Tuning a nanobody against a periplasmic mercury ion-binding protein

The most distinctive residue at this site is a phenylalanine in a loop, directly ahead of a Cys-Pro-Ser-Cys motif. It belongs to the target, a periplasmic mercury ion-binding protein from Alphaproteobacteria (possibly just one domain of it), and the binder was a 126-residue nanobody. All structures and effects here were computed, by comparing predicted interfaces, and none was measured.

Target sequence: MAAPQQARIEVSELFCPSCPLIAAQAVKSIDSVEIIEGDYDQDAETIVFLVSFDDAVTNAEEIADAPFEYGYPGRVLEMLTGS

Starting nanobody: QVQLVESGGGLVQAGGSLRLSCAASGRTDSIIYVGWFRQAQGKEREFVATIRIRKGNTYYTNSVKGRFTISRDDATNTVYLQMNSLKPEDTAIYYCAAIVNGHPFGPLAEEAYDYWGQGTQVTVSS

Backbone model:
Amino acid sequence: MAAPQQARIEVSELFCPSCPLIAAQAVKSIDSVEIIEGDYDQDAETIVFLVSFDDAVTNAEEIADAPFEYGYPGRVLEMLTGS
Amino acid sequence: QVQLVESGGGLVQAGGSLRLSCAASGRTDSIIYVGWFRQAQGKEREFVATIRIRKGNTYYTNSVKGRFTISRDDATNTVYLQMNSLKPEDTAIYYCAAIVNGHPFGPLAEEAYDYWGQGTQVTVSS
Repeated sequence: MAAPQQARIEVSELFCPSCPLIAAQAVKSIDSVEIIEGDYDQDAETIVFLVSFDDAVTNAEEIADAPFEYGYPGRVLEMLTGS
Repeated sequence: QVQLVESGGGLVQAGGSLRLSCAASGRTDSIIYVGWFRQAQGKEREFVATIRIRKGNTYYTNSVKGRFTISRDDATNTVYLQMNSLKPEDTAIYYCAAIVNGHPFGPLAEEAYDYWGQGTQVTVSS
């Protein structure tokens, strides 16, 4: 079995109290994705998710694009090496 | 309790420029974002650009990046969309819209916007 890949995904413009929850739901909706942790910055109105995923099923860019469906900008901050 | 009025639309040749204005009135101190959406004949309305009023953050759809600039004038409660290097595919009715309330949608989605202007036609001829 291959080790899962990991990435940090930033989601922005979390201007409301429920916005971080919706961002998390959007990210979790992608097949094979697990959220390992979230680092919410209230002043910046951003959350950074550390996610794991199966690179045979999805990729970091697809995960970062998921929040756009709900109107939130997302981007890949970094890929982490899976070993 | 917010009213939005667009102006500045019209007919322009490809490669030309227009500046749209969105004048806000009413309880304007409650506005969180002002955004621009556009709807071409027979198409769904699409996001163009938005600005976070107090913080100044701006976002653009990919097809207008580098050509369109959203800005604001706090003194007049007016948001502008400067549209440069216009193309025929920019032809649409342009709507301004405002977010006032918290909502489970972000500012790139039209569902987040509580108040809408009447729209202004922009036509770009080849």

Numbering runs sequentially along each chain and follows no antibody scheme. At the start, the target's phenylalanine, Phe15, was surrounded by nanobody Ile32, Tyr33, Ile99 and Pro107. CDR1 and CDR2 made polar contacts with target Glu13, Asp43 and Glu45, while CDR3 ran past target Ile22 and along the stretch from Phe68 to Pro73. Every swap below was in the nanobody, and each mutant was built on and compared with the incumbent, the best design up to that point.

1. The CDR3 swap p.Leu108Phe was expected to hurt. Leucine had rested on target Phe68, Gly71 and Pro73, with a backbone hydrogen bond to Gly71. Phenylalanine kept all that and also reached target Tyr72, but nanobody Pro104 lost its backbone bond to Tyr72 and Pro107 came off target Phe15. The larger ring may have fitted only by displacing the rest of the loop.

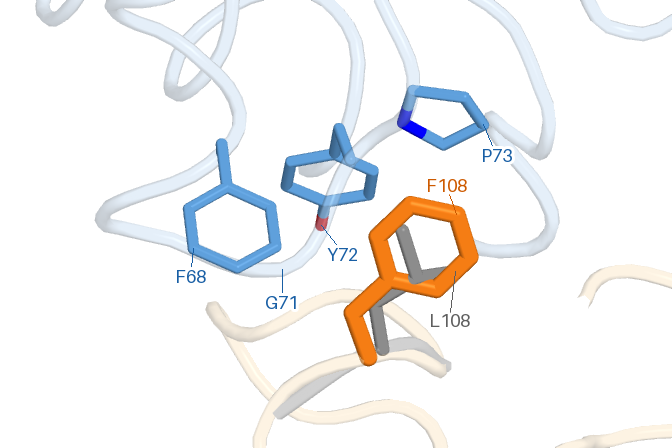
Close-up of p.Leu108Phe with target Phe68, Gly71, Tyr72 and Pro73, showing the old side chain in gray, the new one in orange and target residues in blue. Dashes in these pictures mark polar contacts in a single prediction; the text follows the consensus of the predictions, so the two can differ.

2. With p.Tyr33Thr in CDR1, the mutant scored below the incumbent. Tyrosine had hydrogen-bonded to target Glu13 and lain against both Glu13 and Phe15, whereas threonine, probably too short, made no lasting contact. Nanobody Ile32 and Pro107 also lost their hold on Phe15. A new salt bridge from nanobody Arg52 to Glu13 evidently did not make up the difference.

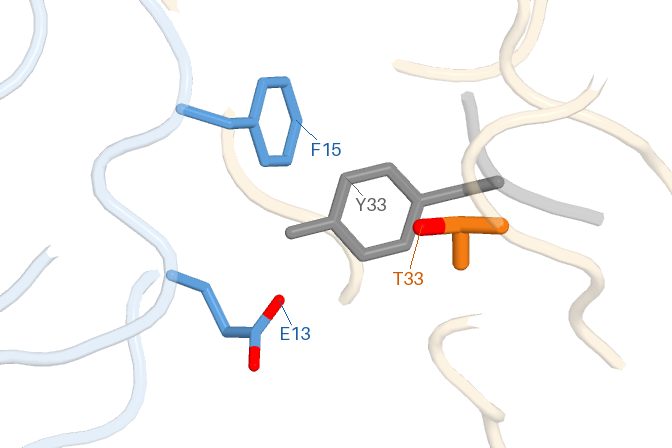
Position 33 in p.Tyr33Thr, beside target Glu13 and Phe15.

3. The p.Phe105Leu mutant, in CDR3, was far less likely to bind, by the model. Phenylalanine had leaned on target Tyr70, and with leucine the complex could not be placed reliably. Both are hydrophobic, so the flat shape of the side chain may have mattered more than its greasiness.

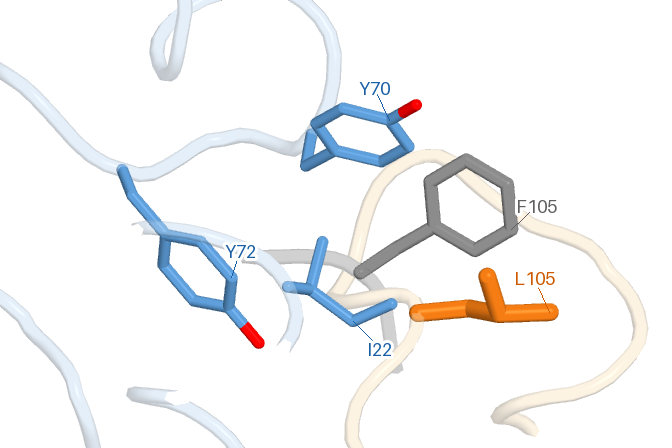
The p.Phe105Leu swap with target Ile22, Tyr70 and Tyr72.

4. Next came p.Leu108Asn, expected to be a much weaker binder. No dependable binding arrangement emerged, so there were no new contacts to inspect. Asparagine is close to leucine in size, which suggests that a polar amide was a poor match for the nonpolar surface of target Phe68, Gly71 and Pro73.

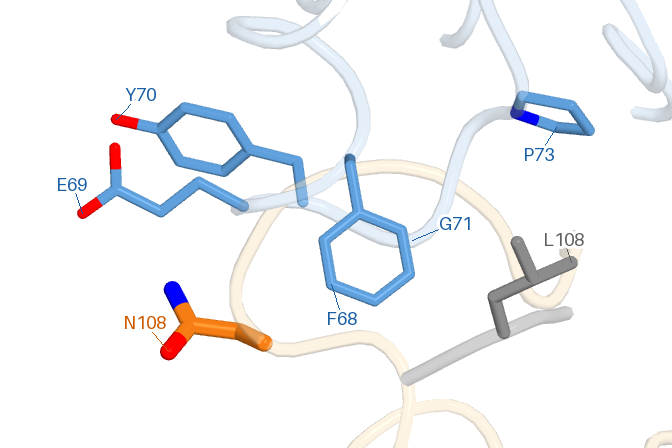
The p.Leu108Asn mutant laid onto the incumbent's pose, with target Phe68, Glu69, Tyr70, Gly71 and Pro73.

5. The swap p.Tyr33Arg was expected to hurt badly. Arginine might look like a natural partner for target Glu13, but the prediction did not settle on a trustworthy complex. Tyrosine had offered a hydrogen bond to Glu13 and a ring against target Phe15, and a flexible, charged side chain probably could not do both jobs.

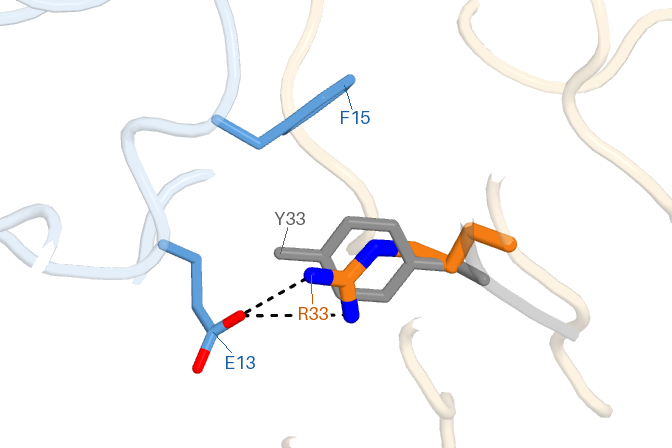
Target Glu13 and Phe15 around the p.Tyr33Arg swap.

6. In CDR3, p.Pro107His scored far below the incumbent. Proline had sat against target Glu13 and Phe15, and the histidine mutant's placement was too uncertain to interpret. Proline is compact and restricts its own backbone, so crowding or a loss of loop shape could have been responsible.

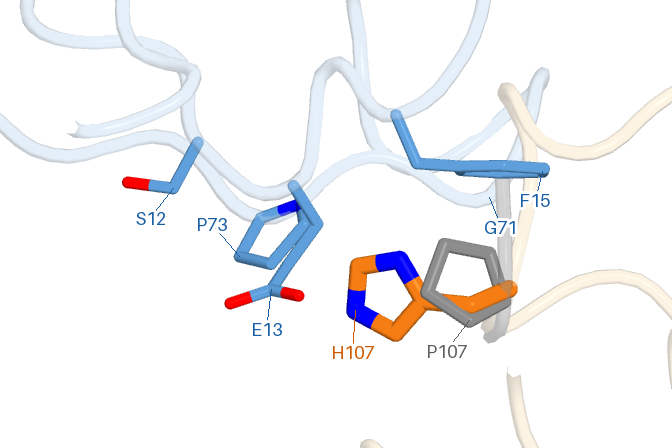
The p.Pro107His mutant superimposed on the incumbent's pose, with target Ser12, Glu13, Phe15, Gly71 and Pro73.

7. The swap p.Phe105Arg was expected to help, and it became the incumbent. Arginine lay against target Tyr70 as phenylalanine had, although nanobody Pro104 gave up its backbone bond to target Tyr72. The contacts alone do not explain the gain. Arginine's flat guanidinium group can stack on an aromatic ring, which leucine cannot do, and its charge may also have suited this acidic target.

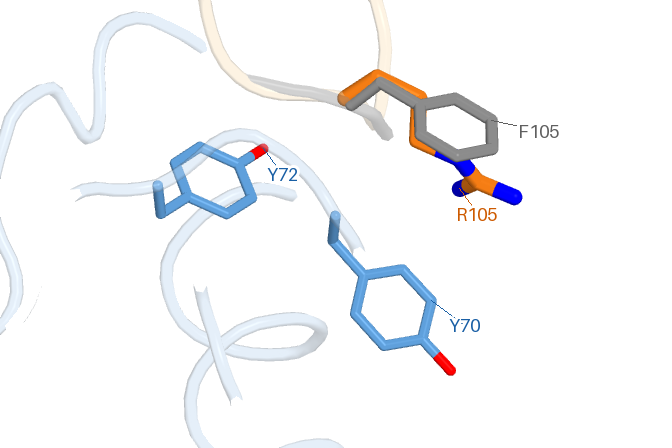
Close-up of p.Phe105Arg next to target Tyr70 and Tyr72.

8. Adding p.His103Lys in CDR3 gave a mutant expected to be a stronger binder, and the swap was carried forward. Histidine had only grazed target Phe15 and Cys16, and lysine's contact was just as faint, though it extended to Cys19 and Tyr72. The clearer changes were nearby: nanobody Arg105 gained a backbone hydrogen bond to Tyr72, and Pro104 sat against target Ile22, as in the starting design. The benefit was probably indirect, through loop seating or added positive charge.

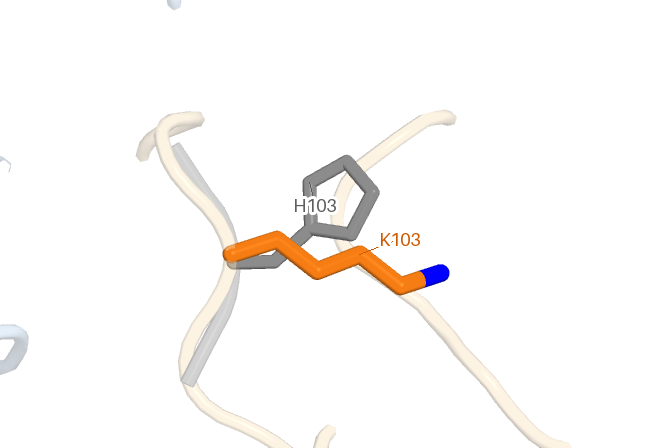
The p.His103Lys swap, with no target residue near enough to be drawn.

9. Together, p.Gly106Tyr and p.Leu108Arg in CDR3 made the mutant far less likely to bind, by the model. The original residues had formed backbone hydrogen bonds to target Tyr70 and Gly71, respectively, and the double mutant gave no credible complex. Tyrosine may have crowded a close backbone approach, and arginine brought charge to a nonpolar patch, but the two effects could not be separated.

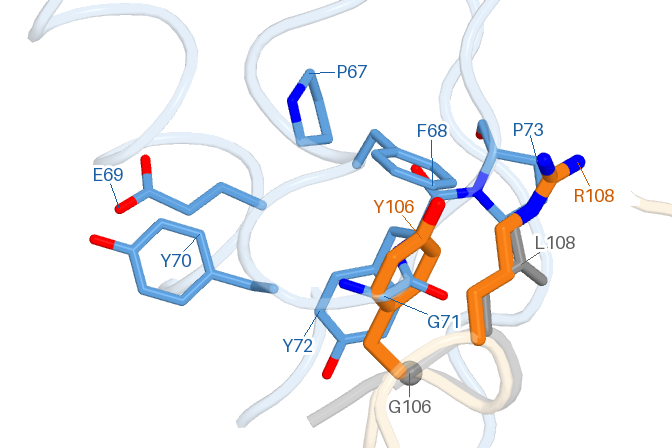
The p.Gly106Tyr and p.Leu108Arg swaps laid onto the incumbent's pose, with target Pro67 through Pro73.

10. The CDR3 pair p.Pro104Phe and p.Leu108Phe scored below the incumbent. Position 104 traded its contact with target Ile22 for packing and a backbone hydrogen bond at Ser18 in the same helix. Phe108 again added target Tyr72 to leucine's contacts. Because p.Leu108Phe alone had been unfavorable in mutant 1, this result says little about position 104 itself.

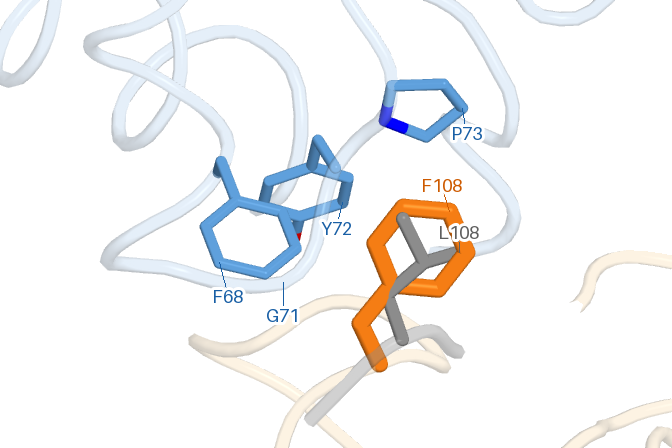
The p.Leu108Phe swap of the double mutant, with target Phe68, Gly71, Tyr72 and Pro73.

11. With p.Leu108Ser, the nanobody was expected to be a far weaker binder. Serine retained the backbone bond to target Gly71, touched that residue and added a hydrogen bond of its own to the Gly71 backbone. It no longer reached target Phe68 or Pro73, however. The extra bond was apparently poor compensation for leaving that nonpolar surface uncovered.

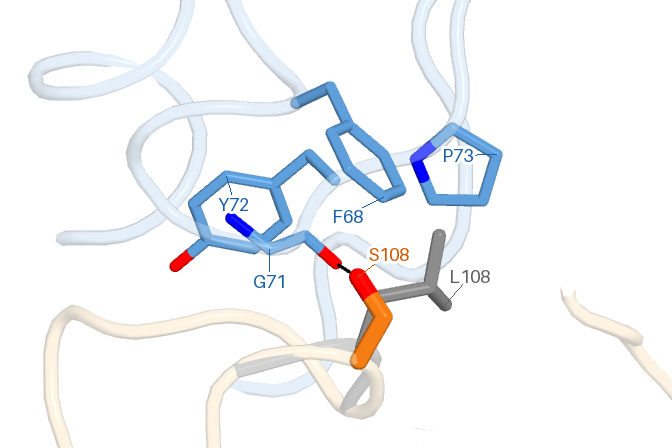
Position 108 in p.Leu108Ser, facing target Phe68, Gly71, Tyr72 and Pro73.

12. In CDR2, p.Tyr59Ser scored about level with the incumbent and was not kept. Tyrosine had hydrogen-bonded to target Glu13 and rested on Glu13 and Pro73. Serine merely brushed them, and nanobody Asn57 lost its own bond to Glu13. These contacts seem to have been dispensable, perhaps because nanobody Tyr33 could still satisfy the glutamate.

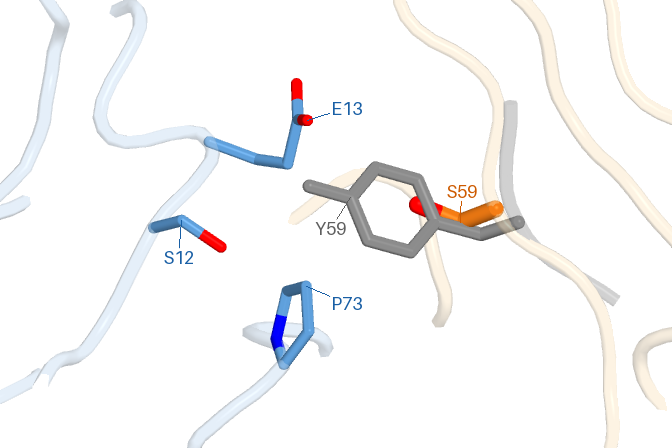
The p.Tyr59Ser swap near target Ser12, Glu13 and Pro73.

13. Combining p.Tyr33Val in CDR1 with p.Arg52Tyr in CDR2 was expected to hurt a great deal. The swaps removed the tyrosine that engaged target Glu13 and Phe15, along with an arginine that formed a salt bridge to target Glu45, and no reliable complex was predicted. The result agreed with the earlier losses at position 33, but the share owed to position 52 is unknown.

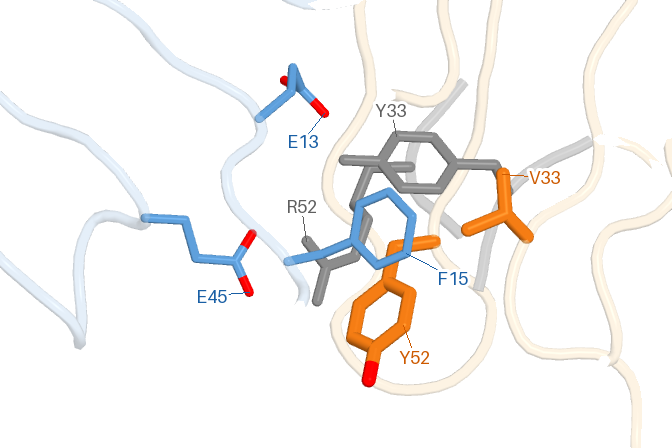
The p.Tyr33Val and p.Arg52Tyr swaps with target Glu13, Phe15 and Glu45.

14. The CDR2 mutant p.Lys55Trp was less likely to bind, by the model. Lysine had made a salt bridge to target Glu45 and a hydrogen bond to the backbone of target Asp43. Tryptophan lost both and simply lay against Glu45, suggesting that this acidic corner favored a positive hydrogen-bond donor over bulk.

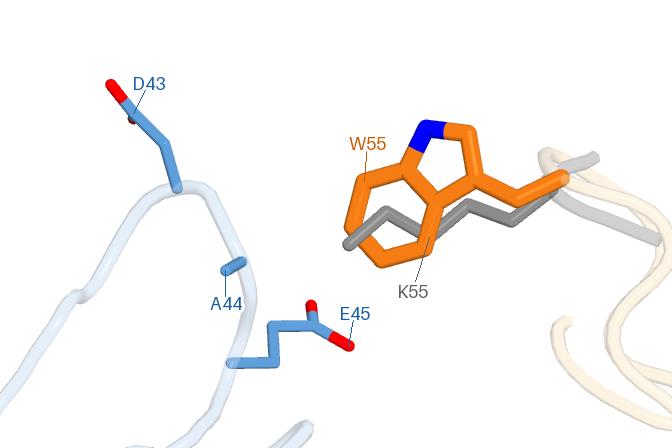
Close-up of p.Lys55Trp beside target Asp43, Ala44 and Glu45.

15. A mutant with p.Lys55Arg in CDR2 and p.Gly102Pro in CDR3 scored above the incumbent and replaced it. Arginine preserved lysine's bonds to target Asp43 and Glu45 and added packing against Glu45. Proline settled onto target Phe15 and Cys16, which glycine had hardly reached, and may also have stiffened the loop. Either swap, or both, could account for the gain.

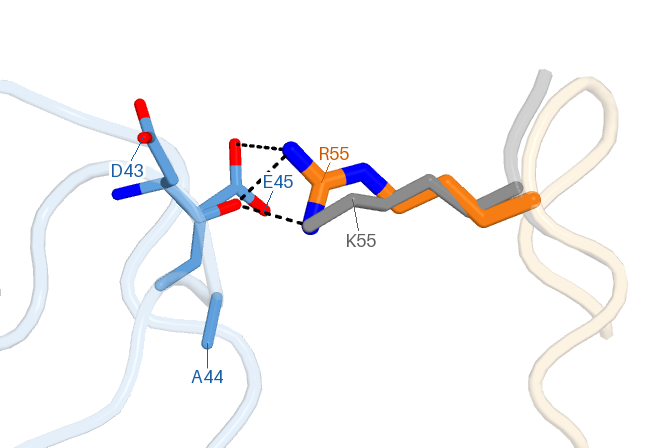
The p.Lys55Arg swap with target Asp43, Ala44 and Glu45.

16. The swap p.Lys103Asn was expected to make a much weaker binder. Asparagine skimmed the same target residues as lysine, but its neighbors shifted. Nanobody Pro102 left target Cys16, and Arg105 lost both its packing on target Tyr70 and its backbone bond to Tyr72, which Pro104 bonded to instead. As in mutant 8, lysine's length or charge seemed to influence how CDR3 sat, despite little direct contact.

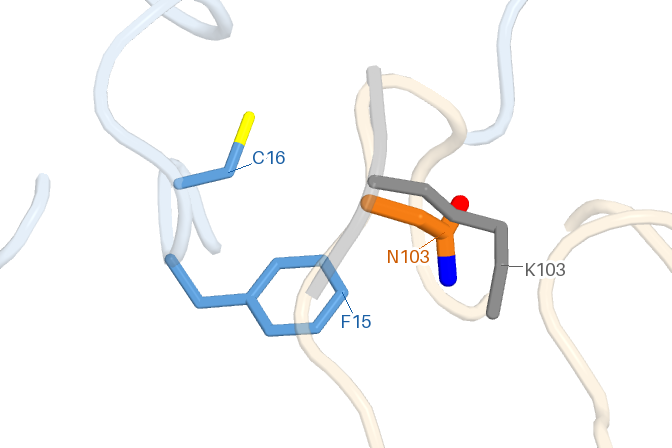
Position 103 in p.Lys103Asn, with target Phe15 and Cys16.

17. The swap p.Pro102Val was expected to make little difference, and proline stayed. Valine covered target Phe15 and Cys16 just as proline had. A small nonpolar side chain seemed sufficient here, with no evident need for proline's ring.

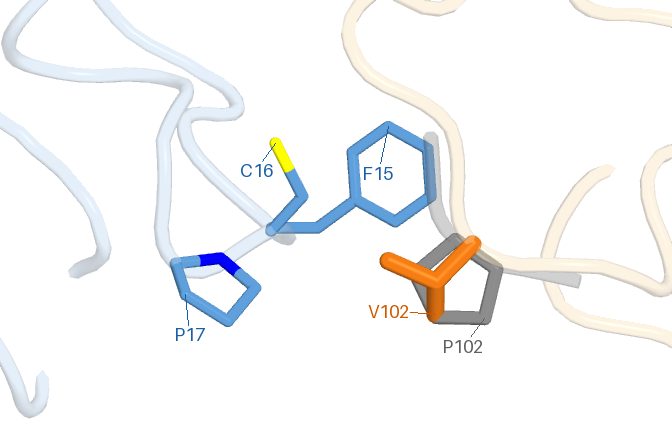
The p.Pro102Val swap alongside target Phe15, Cys16 and Pro17.

The best design overall was mutant 15, carrying p.Lys55Arg, p.Gly102Pro, p.His103Lys and p.Phe105Arg. It scored far above the starting nanobody, and its interface was predicted with confidence.

Final nanobody: QVQLVESGGGLVQAGGSLRLSCAASGRTDSIIYVGWFRQAQGKEREFVATIRIRRGNTYYTNSVKGRFTISRDDATNTVYLQMNSLKPEDTAIYYCAAIVNPKPRGPLAEEAYDYWGQGTQVTVSS

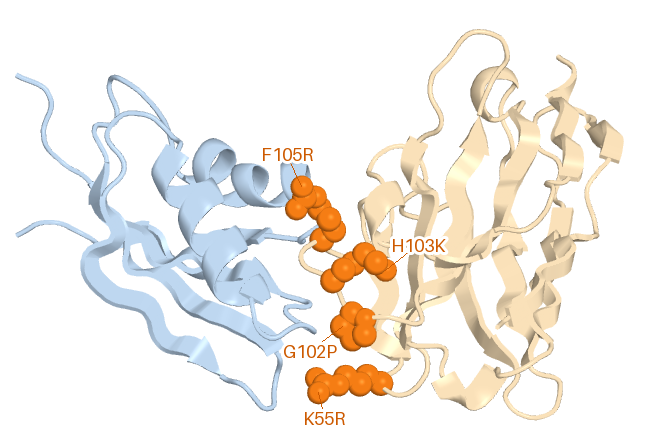
The whole final complex, with the target in pale blue, the nanobody in pale orange and the side chains that differ from the start as orange spheres.

Around target Phe15 and Glu13, the predictions favored tyrosine at nanobody position 33, with its ring and hydrogen-bonding tip, and the compact proline at 107. Proline and valine served equally at 102, against target Phe15 and Cys16. Nanobody Tyr59 and the Asn57 bond to Glu13 mattered less than their contacts suggested.

Along target Phe68 to Pro73, the model preferred a medium-sized aliphatic side chain, leucine, at nanobody 108. At 105 it favored a flat group against target Tyr70, with arginine ahead of phenylalanine. Backbone bonds from nanobody 105, 106 and 108 held this stretch in the best design, and Gly106 is prudent to keep, though it was never changed alone. Lysine was preferred at 103 despite its faint contact. At target Asp43 and Glu45, the favored designs had a positive side chain at nanobody 55, alongside Arg52.

The predictions argued against polar or bulkier residues at nanobody 108, replacing Tyr33 or Pro107, leucine at 105, asparagine at 103 and losing the charge at 55. They also gave no reward for an extra hydrogen bond or salt bridge that came at the cost of packing on target Phe15, or on Phe68 and Pro73.